# A nanobody against a DUF1064 protein from Nitrosococcus wardiae

The surface this nanobody covers is made of β-strands and neighbouring loops, where isoleucines and aromatic rings lie beside charged side chains. It belongs to a DUF1064 domain-containing protein from Nitrosococcus wardiae. Nothing here is measured in a laboratory: structures and outcomes alike are computed predictions.

Target: MNKTEKRYAQILEAKRKAGEIKDWKFESINLQLSKPDKAAKQKGTYYRTDFIVITDCIEIHEVKGGFIMEDADLKFKIAREMYPWFRFVMMQYKKGNWLRVR

Starting nanobody: QVKLEESGGGLVQAGRSLRLSCAASEHFSDNFILGWFRQAPGKERESVAVIFISRDTTSYADSVKGRFTISRDNAKKTLYLQMNSLKPEDTAVYYCAAIDFARGGLGSWGQGTQVTVSS

Co-folded model of the target and the binder:
Amino acid sequence: MNKTEKRYAQILEAKRKAGEIKDWKFESINLQLSKPDKAAKQKGTYYRTDFIVITDCIEIHEVKGGFIMEDADLKFKIAREMYPWFRFVMMQYKKGNWLRVR
Amino acid sequence: QVKLEESGGGLVQAGRSLRLSCAASEHFSDNFILGWFRQAPGKERESVAVIFISRDTTSYADSVKGRFTISRDNAKKTLYLQMNSLKPEDTAVYYCAAIDFARGGLGSWGQGTQVTVSS
């Protein structure tokens, strides 16, 4: 867990204690976005993030400590479309502030 | 890989109740999030009710709170959804899932059971 993730974990725990969320967990998440193709020697593509947040549903949170790279943004969009039963949230920490950017 | 099978769906009048069951091929791991999900025609699959096993936390979609209850029987390897005060907007295919985020977030899903609520 890096520094930005530790800060976010503290916020989530405060929200849990305040009853704003039901629960949260820092856990390795690896959602498949494309299948491997053995005949074409292609590996699968995955969306990787670490925060599970329980509200009225299961939320998958990704935190960024800087600008958002184009491939990360694309993978986030694909994951949201392939896994519509999860709510996906992207949070950015910038200049001492948290902003939901997706 | 756990195998899941739903049962208990059917046609029911609005205001009535149904109980869905989901039989698992093995006992539920403490690492699982267990849940019921649904998909109405022309809509995306959505979360209905979940149990976060390791923390014994339950959660419900706002549209079903107070009407639906998720539960489990570990000895029977079964997940349940008690659905009371059913409305036509509850009409959907209902899926159970066992989601193991410790193993990358891929889940095991049942084939689904149809629930149709007539007015």

Numbering is sequential along each chain and follows no antibody scheme. Each variant is built on and compared with the reference, the best design so far.

## The target's T55 loop

Binder S59, in CDR2, hydrogen-bonds to the backbone of target T55. The S59→L variant is predicted to bind about equally well and is not kept. The nanobody shifts, and leucine rests against target D56 and C57. This new packing may offset the lost hydrogen bond.

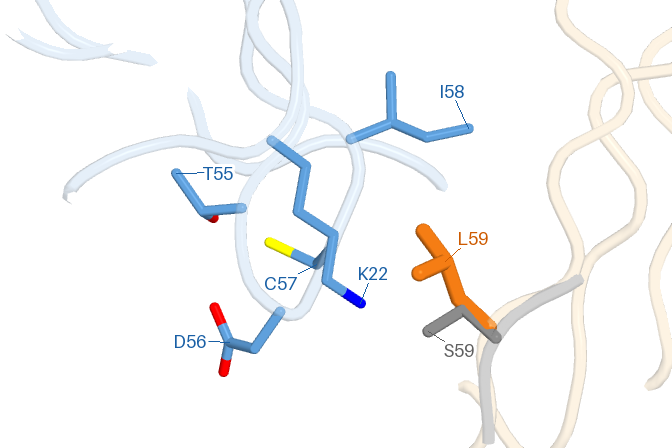
S59→L near target T55, D56 and C57, with the old side chain gray, the new one orange and target residues blue. Here and below, any dashes link polar atoms that lie close in one sampled model; the text follows the consensus of the predictions, so the two can differ.

S59→E/G105→L changes the same serine and a CDR3 glycine that grazes target N30 and L31. The predicted effect on binding is strongly negative. No reliable pose emerges. Glutamate might be repelled by target D56, but the two swaps cannot be separated.

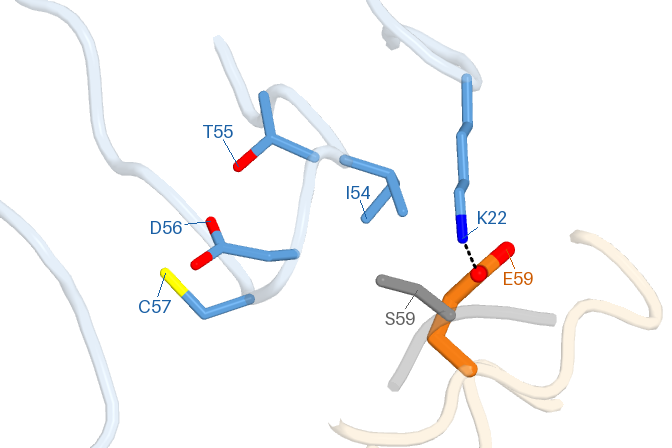
S59→E with target K22, T55 and D56.

S59→T adds a methyl group to the side chain that bonds to target T55. With this swap, the complex is expected to form less readily. Threonine lies against target C57 without making that bond, and binder G104 loses its backbone bond to target N30. Keeping a hydroxyl is apparently not enough to keep serine's geometry.

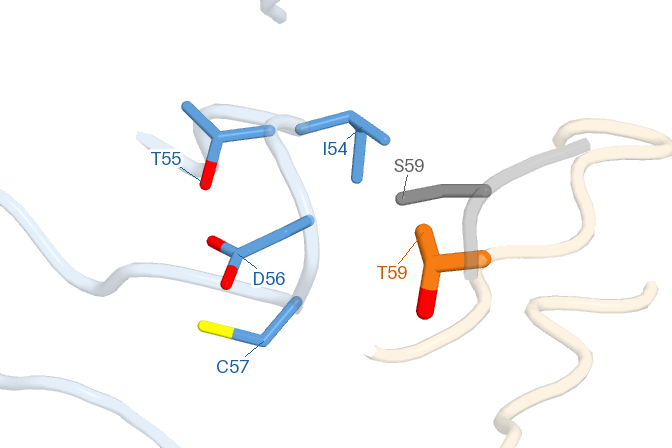
S59→T with target T55, D56 and C57.

## The D23 strand and the loop beyond it

F52→L/D56→G alters two CDR2 residues: binder F52 lies on target D23 and K25, while binder D56 has no lasting contact. Judged against the reference, the predicted effect is an improvement, and this variant becomes the reference. Leucine keeps both contacts, and glycine makes no steady ones. A smaller side chain may fit better, or glycine may ease the CDR2 turn while removing a charge near acidic target D23. Neither swap can be credited alone.

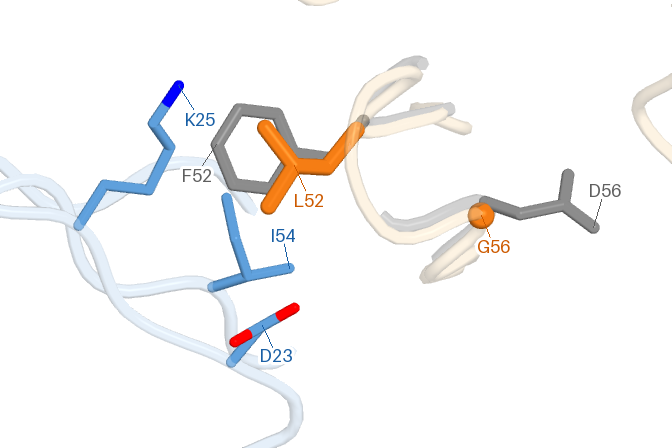
F52→L/D56→G with target D23, K25 and I54.

In T58→Y/A102→R, the original CDR2 threonine only brushes target K22, and the CDR3 alanine only brushes target E27. The variant probably binds about equally, by the prediction, so the reference stands. Tyrosine stays at the margin, while arginine forms a salt bridge with E27. Exposed charge pairs often gain little, because both partners must give up water, and that may apply here.

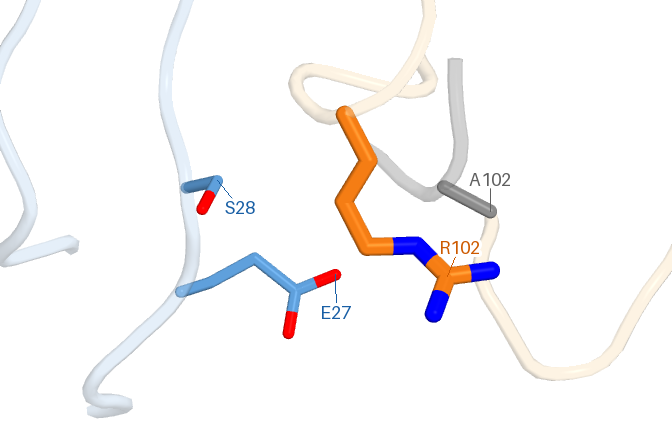
A102→R with target E27 and S28.

N31→D/S59→Y replaces a CDR1 residue in faint contact with target E27, along with the serine bonded to target T55. The computed effect on binding is strongly negative. The model finds no dependable pose. Repulsion from E27 and crowding by tyrosine are both possible, and this pair cannot distinguish them.

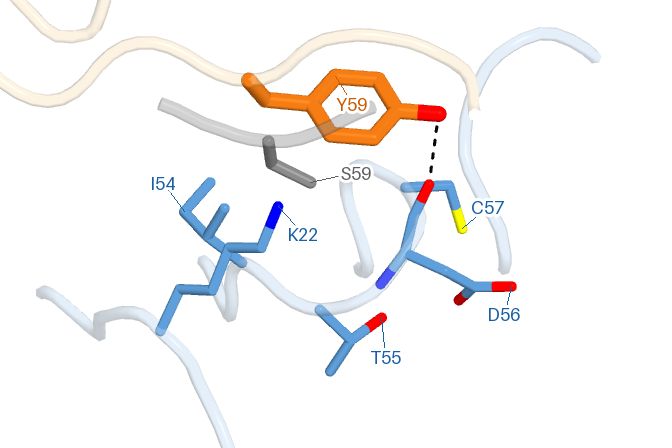
S59→Y with target I54, T55 and D56.

Binder T57 touches target K22 and hydrogen-bonds to D23, while binder F101, in CDR3, sits on target I29 and I52. If the binder undergoes T57→V/F101→L, the complex is expected to form far less readily. In a shifted pose, valine touches target D23 and I54 with no hydrogen bond, and leucine reaches only I29. Framework E44 and R45 also leave target P84 and W85. The missing hydroxyl, the missing ring or both could be responsible.

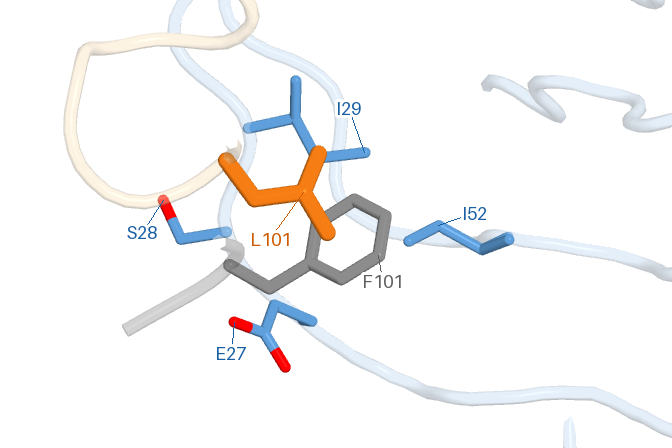
F101→L with target E27, I29 and I52.

S59→W/G104→R enlarges two hydrogen-bonding residues: the serine at target T55, and the CDR3 glycine whose backbone pairs with that of target N30. Against the reference, the prediction is a large reduction in binding. No convincing pose remains. Either bulky side chain might prevent a close approach to the target's backbone.

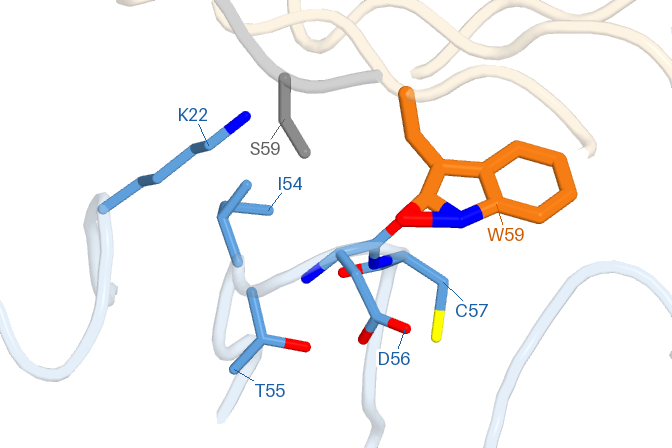
S59→W with target T55, D56 and C57.

## CDR2 along the target's strands

Binder R55 forms a salt bridge with target D23, although it also lies near the like charge of target R16; binder T58 grazes target K22. The R55→W/T58→E variant is predicted to bind much worse. The nanobody moves, placing tryptophan on target K25, I52 and I54, and the backbone of E58 bonds to K22. These gains apparently fail to repay the lost salt bridge and framework contacts with target P84 and W85.

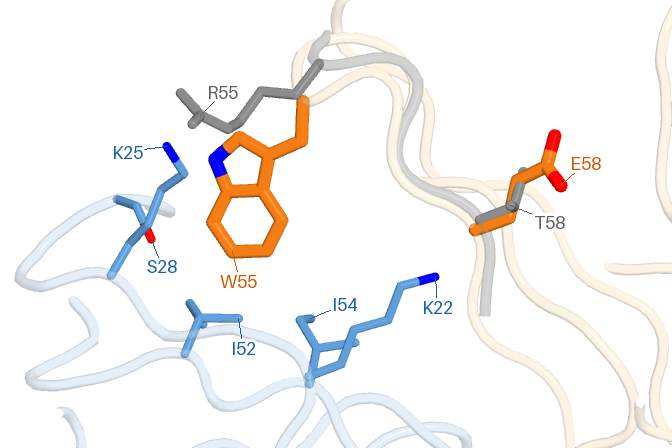
R55→W/T58→E with target K22, K25, I52 and I54.

S59→Y, now by itself, replaces the serine that bonds to target T55. Its predicted effect on binding is strongly negative. Again no pose is trustworthy, so tyrosine is enough to account for the earlier result with N31→D. Its rigid ring may find no room where the more flexible leucine was accommodated.

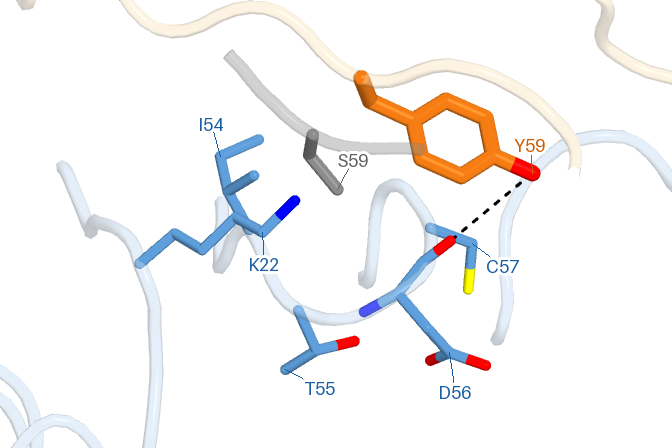
S59→Y with target K22, T55, D56 and C57.

L52→I substitutes an isomer for the binder leucine resting on target D23 and K25. After this swap, the complex is expected to form far less readily. Isoleucine holds no steady contact, the pose shifts, and binder E44 and R45 lose target P84 and W85. Shape probably matters more than hydrophobicity here: phenylalanine and leucine both branch farther from the backbone than isoleucine, and both reach the target.

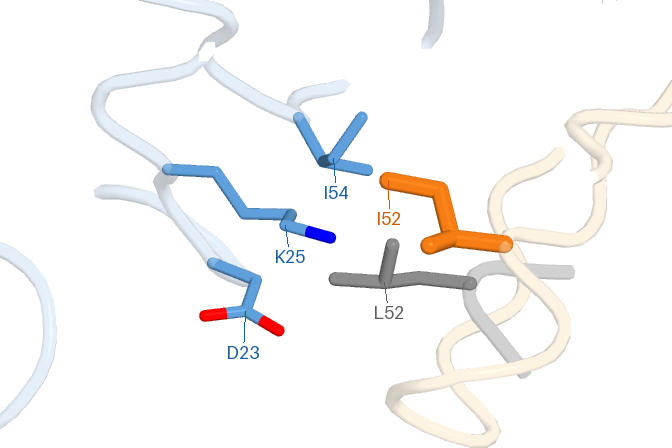
L52→I with target D23, K25 and I54.

## CDR3 at N30 and the CDR2 side of the site

G104→L adds a side chain where the binder's backbone hydrogen-bonds to that of target N30. Judged against the reference, the computed effect is a reduction in binding. The bond disappears, and leucine scarcely meets N30. Glycine probably permits a backbone shape or a closeness that leucine cannot match.

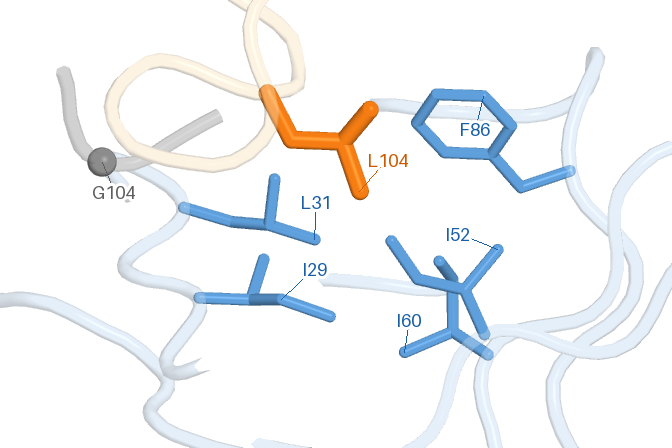
G104→L with target I29, L31 and F86.

L52→I/S59→Y combines swaps at the binder's contact with target D23 and K25 and at its bond to target T55. The variant probably binds much worse, according to the model. It has no reliable pose. Each swap is unfavorable alone, and neither appears to compensate for the other.

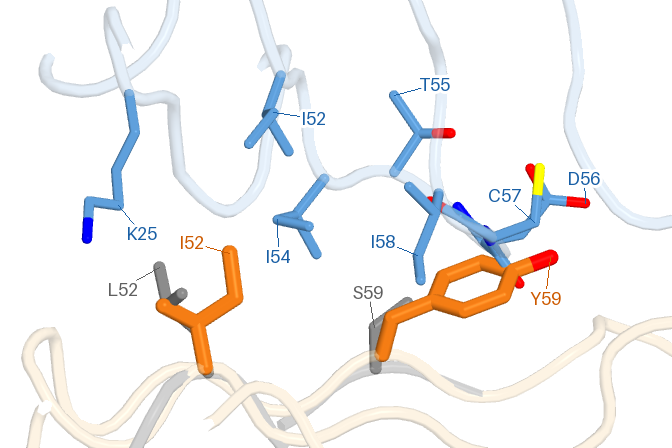
L52→I/S59→Y with target K25, I54, T55 and D56.

S59→Q puts a longer polar side chain in place of the serine bonded to target T55. The effect on binding is predicted to be strongly negative. Yet glutamine keeps that bond, adds one to target K22 and packs against K22, T55 and D56. Elsewhere, binder T57 loses target K22, binder E44 loses target P84, and binder K65 nears the like charge of K22. The local contacts do not explain the result, though these wider changes may contribute.

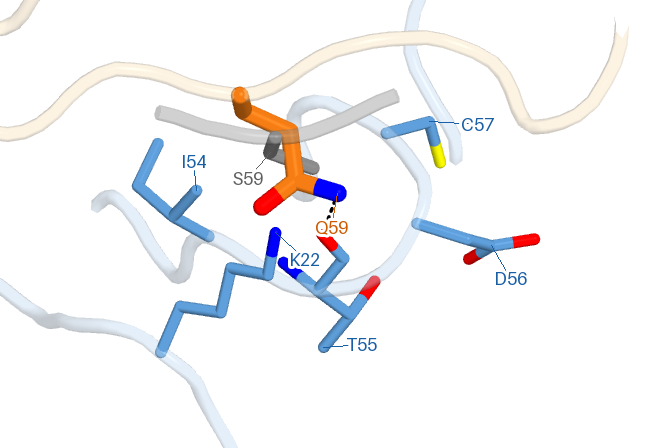
S59→Q with target K22, T55 and D56.

I33→T/R55→Y changes a CDR1 residue lying on target I58 and the arginine paired with target D23. With these swaps, the complex is expected to form far less readily. The pose shifts, threonine meets target W85, and tyrosine hydrogen-bonds to D23 and touches target I54. Binder T57 loses its bond to D23, and E44 and R45 lose their framework contacts. A neutral hydrogen bond may be a poor substitute for the salt bridge, although I33→T could share the blame.

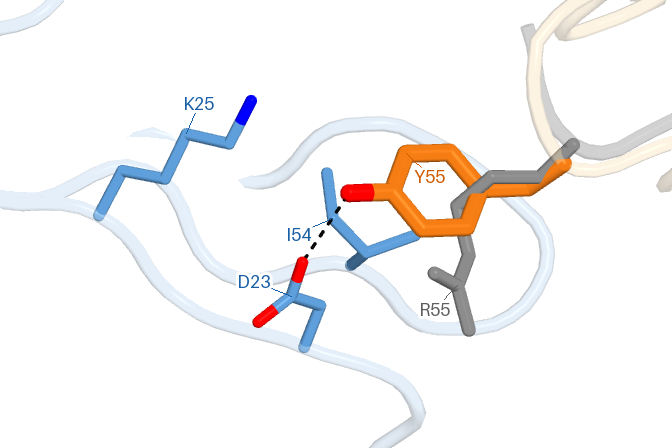
R55→Y with target D23, K25 and I54.

G104→T places a small, branched side chain at the binder's backbone bond to target N30. Relative to the reference, predicted binding is reduced. Threonine touches target Y46, but the bond is gone. Since polar threonine and nonpolar leucine both lose it, having no side chain is probably what suits this position.

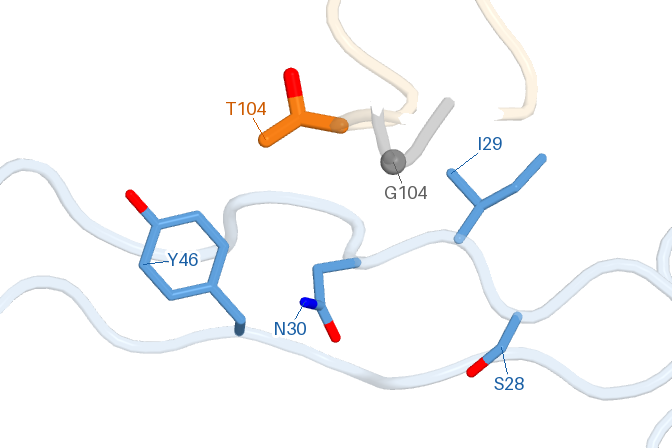
G104→T with target I29, N30 and Y46.

G105→E changes the neighbouring binder glycine, which only skims target N30. The variant is predicted to bind better and becomes the reference. Glutamate itself has only faint contact with target I29 and N30. However, binder I99 gains target I29 and I58, and binder F101 gains target K25, while binder I33 leaves I58. The benefit is probably indirect, through a better-seated CDR3.

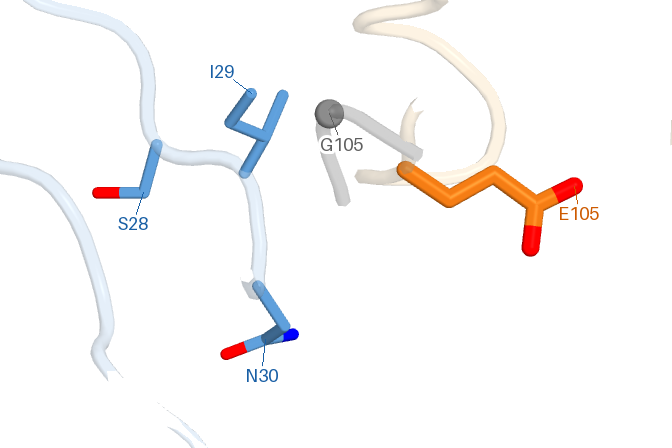
G105→E with target S28, I29 and N30.

## The whole interface

The best design carries F52→L/D56→G/G105→E. It is predicted to bind far better than the starting nanobody, and its modelled interface is confident.

Final nanobody: QVKLEESGGGLVQAGRSLRLSCAASEHFSDNFILGWFRQAPGKERESVAVILISRGTTSYADSVKGRFTISRDNAKKTLYLQMNSLKPEDTAVYYCAAIDFARGELGSWGQGTQVTVSS

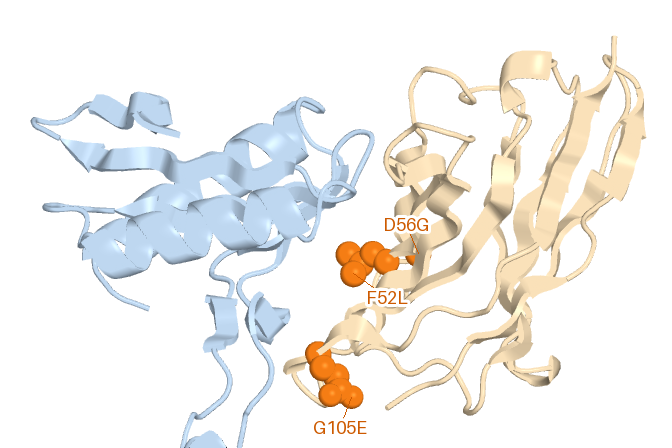
The final complex, with the target pale blue, the binder pale orange and side chains that differ from the start as orange spheres.

The predictions favor a binder that covers the target's hydrophobic patch with nonpolar CDR3 side chains. Binder I99, F101 and L106 together meet target I29, L31, I52, I58, Y83 and F86. Framework F37, R45 and W109 lie on target W85, and E44 lies on P84. The E44 and R45 contacts vanish in several of the poorest variants, so they seem worth preserving.

Around target D23, the favored binder has leucine at 52, glycine at 56, a positive arginine at 55 and a hydrogen-bonding threonine at 57, though the last three are changed only in paired swaps. Serine at 59 suits the backbone of target T55, with leucine the only replacement tolerated. Glycine at 104 preserves the backbone bond to target N30, while glutamate is favored next door at 105.

The predictions argue against isoleucine at 52, against threonine, glutamine or tyrosine at 59, and against adding a side chain at 104. They also discourage trading the established pose for new local contacts.